Side-chain edits in a minibinder against a bacterial CoA-binding domain protein

The surface that the binder covered on its target, a bacterial CoA-binding domain protein, was made of helices and loops in which nonpolar patches lay among acidic and basic side chains. All structures and outcomes here were computed rather than measured, so each effect on binding is a prediction.

Target sequence: MFGAIGRRLDDEEMRRILAQCKAIAIVGLSPRAERDSNMVARYLQGAGYQIIPINPAEESILGQRCYPDLLSVPQHIDIVDVFRRPDAVGPIASQAVACGAGALWLQLGVSNQPAEDQARAAGLAVISDSCIKVEHMRLLGRANDALL

Starting 65-residue binder: MSREERRLDRLNNRLIMLIYYFKQRRRELERNRRGRGRARRVRRILPVLYRIRFRLFGFSDDRYQ

A model of the two together, with the target as the first chain:
């Protein structure tokens, strides 16, 4: 599978990634229910995904064991979903490549062009400045449930 | 989930959709030379929306390091 540098994923590619995904590592997942990362994680868990919290300060979140980084996760990760400041994305992208993830997903307000280019060059699908919950609802969900 | 948590979730969803709306509007206006002035206004609105949403629902990652 070959990704072109600078090519944006279209809806069909994004739908396929979400539909084939089983395990999502959420980097920067907060244990606080009012945080965006926690709201998104709850949605994804309810949609049937296995959530793998990446948070070095917590033991478990949403009933799932936390890991301090992607490389410590003892299973395959399909999507690395990132809730971190843009300047923190570089090392995360490198780890996503090293652990063999299929996709790097940078949440709304998160983008880092060098890191995105690196991941794409390594063959990962890359989505940026986008909410995985909203895209899942739009592409795979029933249209009227989650946005009301 | 508590009533307050549901309300916060709905507010976050509305802010996300508003940001998506303005992102799309910016793209449309930037493709059209005549929309240049309005594109500038949209470019000014988006950072404010991102900042508001981040303040209300932002990341916890500042505490990791």
């Amino acid at each position: 599978m070959f990704g072109a540098i600078g090519r944006r994923l279209d809806d069909e590619e994004m739908r396929r990634i979400l539909a084939q995904c089983k395990a999502i590592a959420i980097v920067g997942l907060s244990p606080r229910a009012e945080r965006d990362s926690n709201m998104v994680a709850r949605y994804l868990q309810g949609a049937g995904y296995q959530i793998i919290p990446i948070n070095p300060a917590e033991e478990s979140i949403l009933g799932q064991r936390c890991y301090p980084d992607l490389l410590s996760v003892p299973q395959h990760i399909d999507i690395v979903d990132v809730f971190r400041r843009p300047d923190a994305v570089g090392p995360i992208a490198s780890q996503a490549v090293a652990c063999g993830a299929g996709a790097l997903w940078l949440q709304l307000g998160v983008s880092n062009q060098p890191a995105e280019d690196q991941a794409r060059a390594a063959g990962l699908a890359v989505i940026s400045d986008s909410c995985i919950k909203v895209e899942h609802m739009r592409l795979l969900g029933r249209a009227n449930d989650a946005l009301l | 989930m508590s009533r307050e948590e549901r309300r916060l979730d709905r507010l976050n969803n509305r802010l996300i959709m508003l940001i998506y709306y303005f992102k799309q509007r910016r793209r449309e206006l930037e493709r059209n030379r005549r929309g240049r002035g309005r594109a500038r206004r949209v470019r000014r609105i988006l950072p404010v929306l991102y900042r508001i949403r981040f303040r209300l629902f932002g990341f916890s990652d500042d505490r990791y390091q």

The binder's first helix ran past target M39, L108 and K133 to E135. Its second helix met target D36 and D129, and its terminal loop reached target F83 and R84. Each candidate was made from, and compared with, the best design so far, called the parent.

The candidate F57->Q/F59->S/D62->Q was predicted to bind far worse and had no reliable pose. In the parent, binder F57 lay against target D36 and M39, and binder F59 against target F83, R84 and V110, while D62 had no steady partner. Replacing both rings with polar groups probably removed important packing.

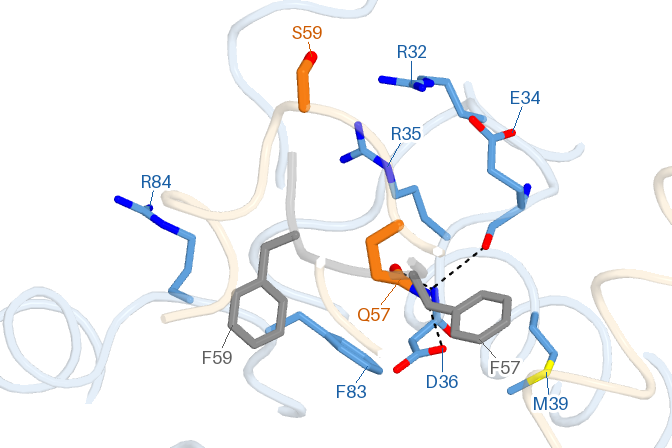
F57->Q/F59->S near target D36, M39, F83 and R84, with old side chains gray, new ones orange and target residues blue. Each close-up shows one of several predicted models, with close polar atoms joined by dashes; some don't hold up in repeat predictions, and the text doesn't count them.

Predicted binding was also much weaker for D9->E/I19->F/R55->Y. Binder D9 had formed a salt bridge with target K133, I19 had rested on target L108, and R55 had made no consistent contact. Larger first-helix side chains may have fitted poorly, but no dependable pose was available to show this.

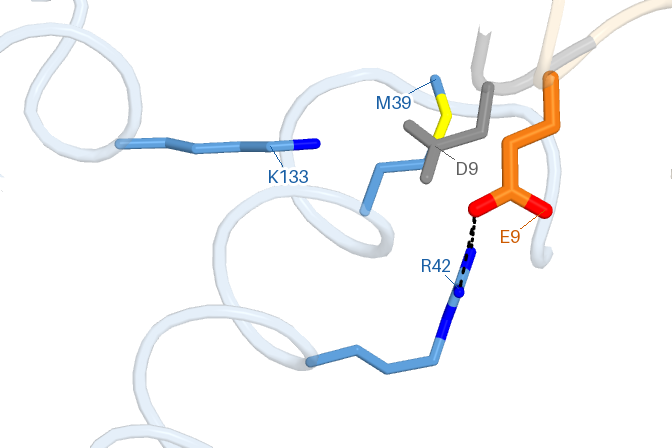
D9->E beside target M39, R42 and K133.

S60->D left predicted binding about the same. The loop serine had only grazed target G28 and S30, whereas aspartate hydrogen-bonded to S30 and formed salt bridges with target R32 and R35. The charge suited this basic patch, but the cost of shedding water may have offset the gain, and the edit was not kept.

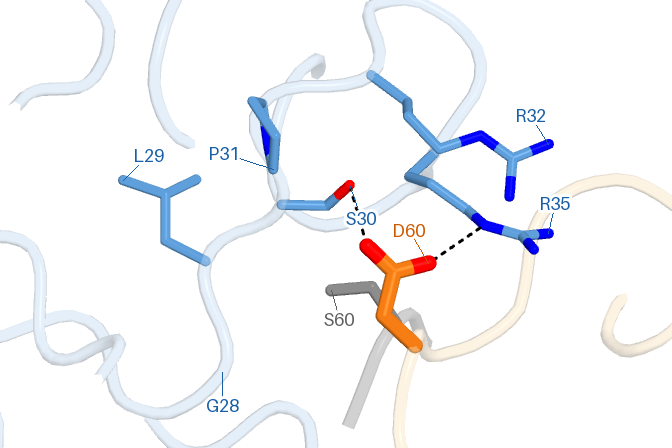
S60->D among target S30, R32 and R35.

Q65->R likewise came out level in the prediction. The binder's terminal residue went from having no steady partner to brushing target S30, R32 and R35, which offered arginine no complementary charge.

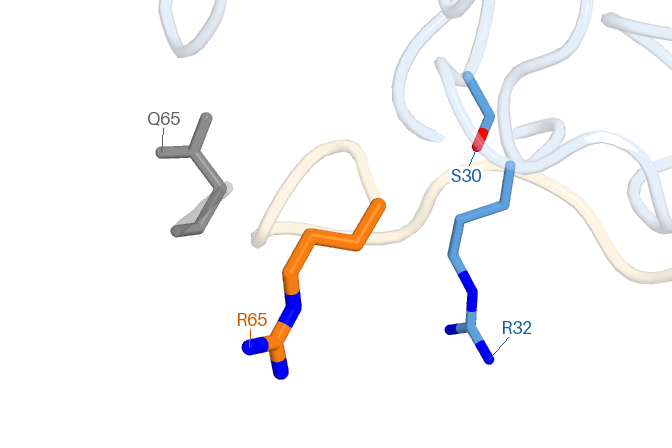
Q65->R near target S30 and R32, with the old binder laid onto the new pose.

Y20->R/K23->Q/Y64->R was expected to be a far weaker binder and could not be placed with confidence. Binder Y20 had packed against target L108, V134 and E135, hydrogen-bonding to E135 and the C131 backbone. Binder K23 had paired with target D129, and Y64 had lain against target G28, N55, P56 and R84. Any of these losses could have contributed.

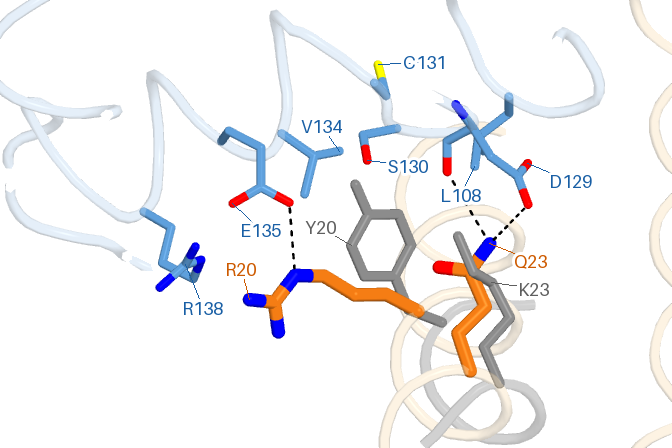
Y20->R/K23->Q with target L108, D129, C131, V134 and E135.

L8->R was predicted to bind better, and this candidate became the parent. The first-helix leucine had scarcely reached target E34 and M39, whereas arginine packed against E34. A long, positive side chain plausibly suited this acidic neighbor, although no salt bridge appeared. Elsewhere, binder N13 gained packing on target M39, while binder I19 and F57 lost some of theirs.

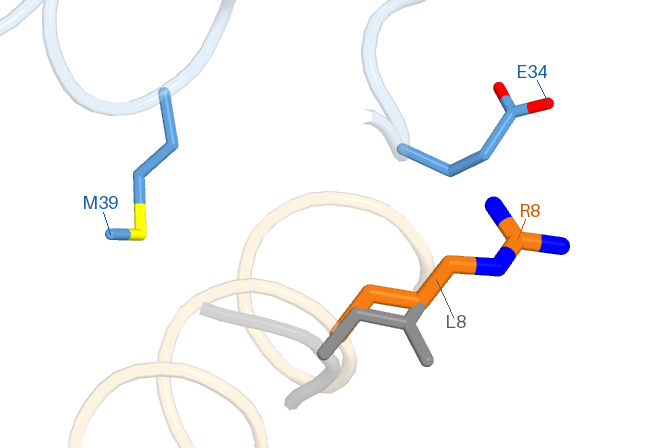
Binder L8->R beside target E34 and M39.

With R63->Y, predicted binding was essentially unchanged, and the parent stayed. This loop position traded packing on target A57 for packing on target N55 and P56, apparently an even exchange.

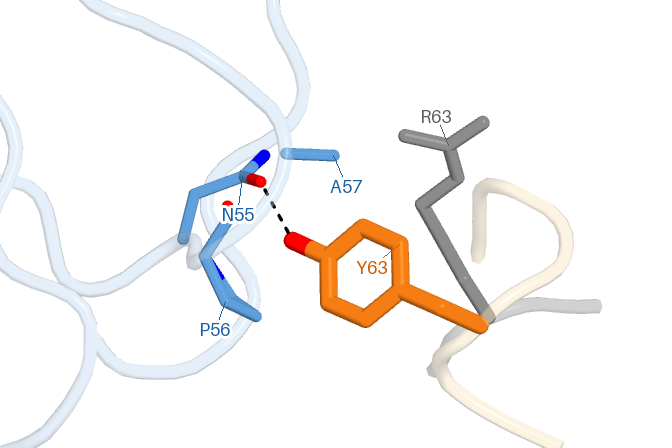
R63->Y near target N55, P56 and A57.

I19->K/Y20->F/Y50->H came out far behind in the prediction, without a trustworthy pose. The edits put a charge near nonpolar target L108, deleted the hydroxyl with which binder Y20 could bond to target C131 and E135, and replaced binder Y50, which had touched target G109 and hydrogen-bonded to target D129. Their separate costs were unresolved.

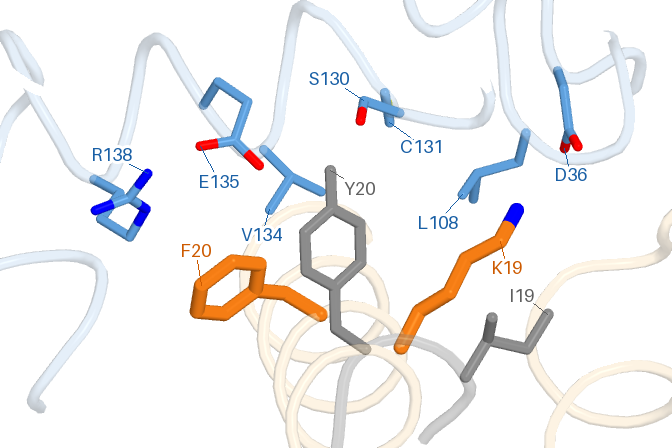
I19->K/Y20->F with target L108, C131, V134 and E135.

K23->R was predicted to bind about as well as the parent and was not kept. In the binder's first helix, arginine preserved the positive charge and the hydrogen bond to the target's D129 backbone but lost the salt bridge to that residue. New hydrogen bonds from the binder's terminal loop to target R35 and R84 may have balanced the loss.

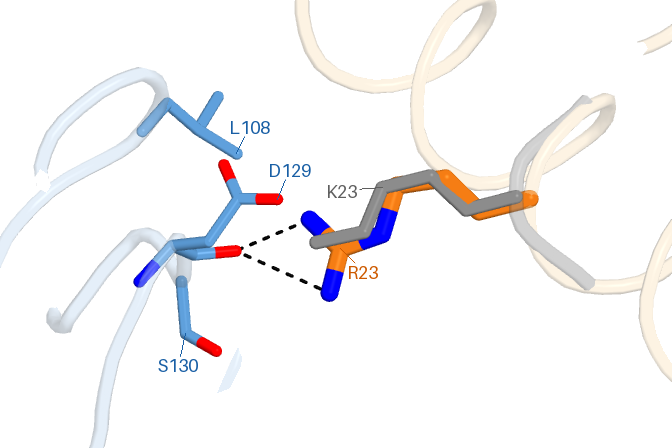
K23->R beside target L108, D129 and S130.

D9->W/G58->N/Y64->D was a much poorer predicted binder, with no reliable placement. In this parent, binder D9 paired with target R42, G58 skimmed target R35, and Y64 packed into the target's loops and bonded to its I54 backbone. Losing the salt bridge, glycine's flexibility or the aromatic ring could each have mattered.

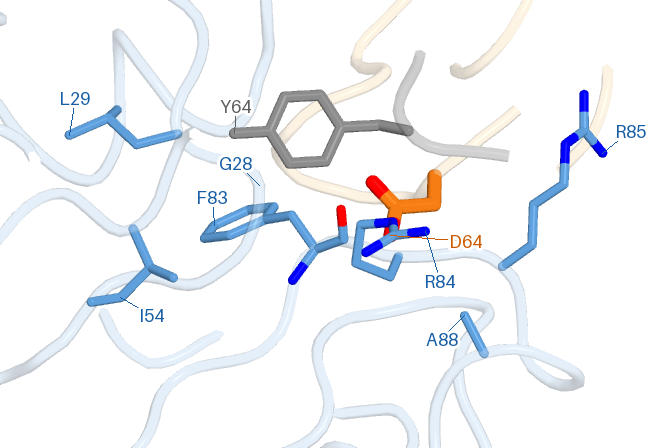
Y64->D near target G28, I54 and R84, with the variant laid onto the earlier design's pose.

For E5->M/Y20->D/L56->Q, predicted binding was far weaker and the pose uncertain. Binder E5 had rested on target A33, and L56 had only brushed target E34 and R35. Aspartate at binder position 20 gave up the ring and may also have repelled target E135.

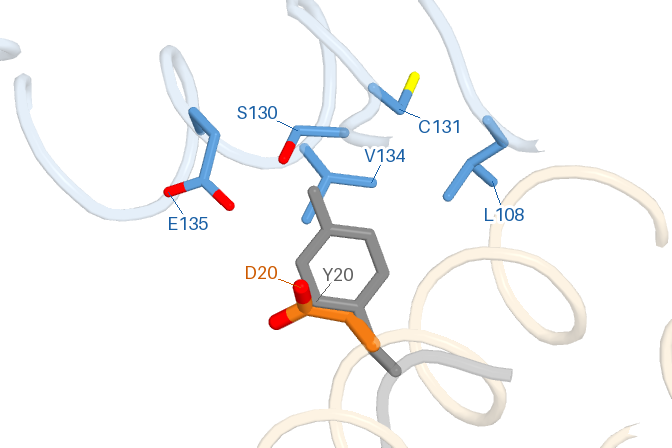
Y20->D beside target L108, C131, V134 and E135.

F59->G/S60->D/Q65->R was predicted to bind worse. Glycine lost all the packing of binder F59 on target F83, R84, R85 and V110, and binder residue 65 left target R85. Binder D60 and D61 gained salt bridges to target R35 and R84, respectively, which apparently could not compensate.

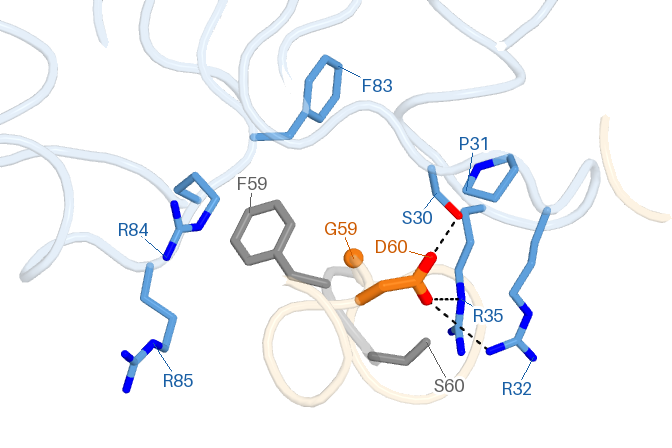
F59->G/S60->D with target S30, R35, F83, R84 and R85.

K23->M/R53->K/Y64->N also fell behind in the prediction. Binder M23 exchanged the salt bridge and backbone hydrogen bond to target D129 for packing on target L108, while K53 preserved the bridge to target D36. Binder N64 lost the tyrosine's packing and only grazed target A57 and E58, making positions 23 and 64 the likelier causes.

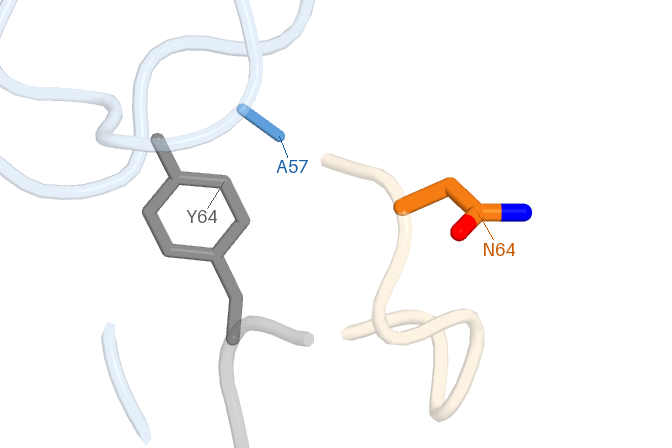
Y64->N near target A57, with the old binder laid onto the new pose.

R31->A/R53->Y/S60->D was expected to be a stronger binder, and all three edits were carried forward. Binder Y53 replaced the salt bridge to target D36 with a hydrogen bond and added packing on target L108. Binder D60 again engaged target S30, R32 and R35, while position 31 had no steady contact before or after. Since S60->D alone had been neutral in an earlier parent, the tyrosine was a plausible contributor, but no candidate isolated it.

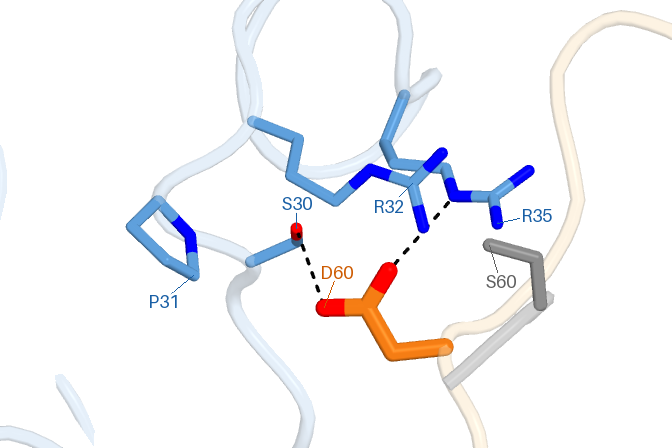
S60->D with target S30, P31, R32 and R35.

With M1->F/Y50->N/Y64->L, predicted binding weakened. Binder position 1 remained barely in reach of target R42, and position 64 loosened its contact with target A57. The clearest loss was at binder position 50, where the short asparagine kept neither the packing on target L108 and G109 nor the hydrogen bond to target D129.

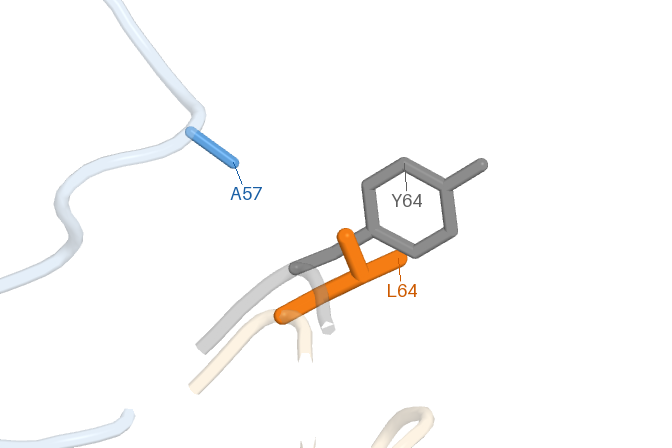
Y64->L beside target A57.

E5->Q/N13->T/Y20->R came out ahead in the prediction and became the parent. Binder Q5 hydrogen-bonded to the target's A33 backbone, and T13 kept the bond to target K133 while adding packing on M137. Binder R20 traded the tyrosine's hydrogen bonds for a salt bridge with target E135, despite lying near the target's positive R138. The gain could not be assigned to one edit, but Y20->R was tolerated here, suggesting that its earlier setback depended on the accompanying edits or parent.

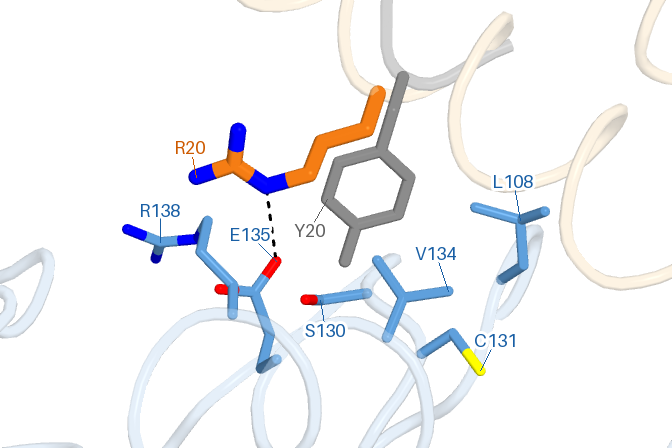
Y20->R among target V134, E135 and R138.

R10->L/T13->Y/G58->D was a poorer predicted binder. Binder position 10 lost its contact with target L148, and position 58 lost its backbone hydrogen bond to target R35. Binder Y13 packed against target V134, M137 and L147 but no longer bonded to K133, so the added packing seemingly did not repay these losses.

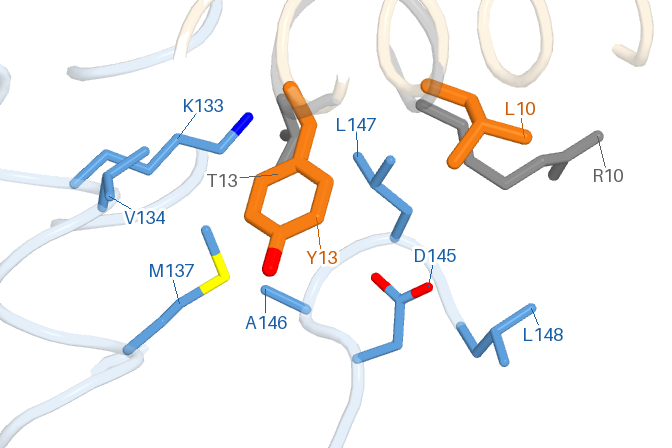
R10->L/T13->Y with target K133, V134, M137, L147 and L148.

The best design overall carried E5->Q/L8->R/N13->T/Y20->R/R31->A/R53->Y/S60->D. It was predicted to bind far better than the starting design, with a confidently modelled interface.

Final sequence: MSREQRRRDRLNTRLIMLIRYFKQRRRELEANRRGRGRARRVRRILPVLYRIYFRLFGFDDDRYQ

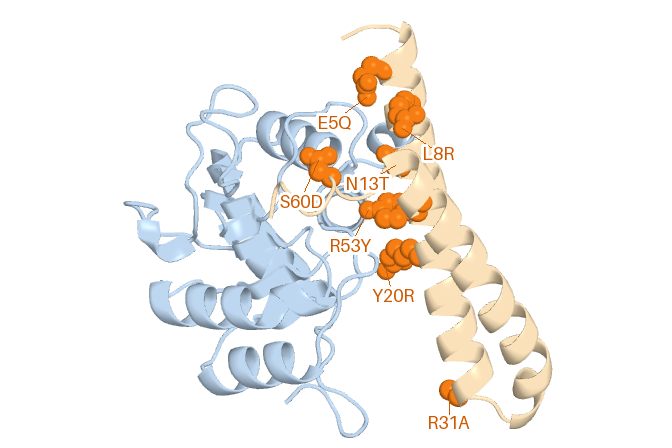
The final complex, with the target pale blue, the binder pale orange and side chains that differ from the start as orange spheres.

The predictions favored a binder with nonpolar packing bordered by matched polar groups. Binder I16, M17 and I19 covered the patch around target L108 and V134. Tyrosines at binder positions 50 and 53 combined packing with hydrogen bonds to target D129 and D36, while binder F57 and F59 supplied rings against target M39 and F83 to R85.

Around these, the favored design placed long basic side chains at binder positions 8, 20 and 23, facing target E34, E135 and D129, and aspartates at 9 and 60, facing target R42 and the R32 and R35 pair. It had neutral hydrogen-bonding residues at binder positions 5, 12 and 13, and glycine at 58. Although the evidence came from combined edits, the predictions argued against removing the large rings at binder positions 50, 57, 59 and 64, enlarging position 9, or removing the positive charge at 23. They also gave little support to adding loop salt bridges at the expense of aromatic packing.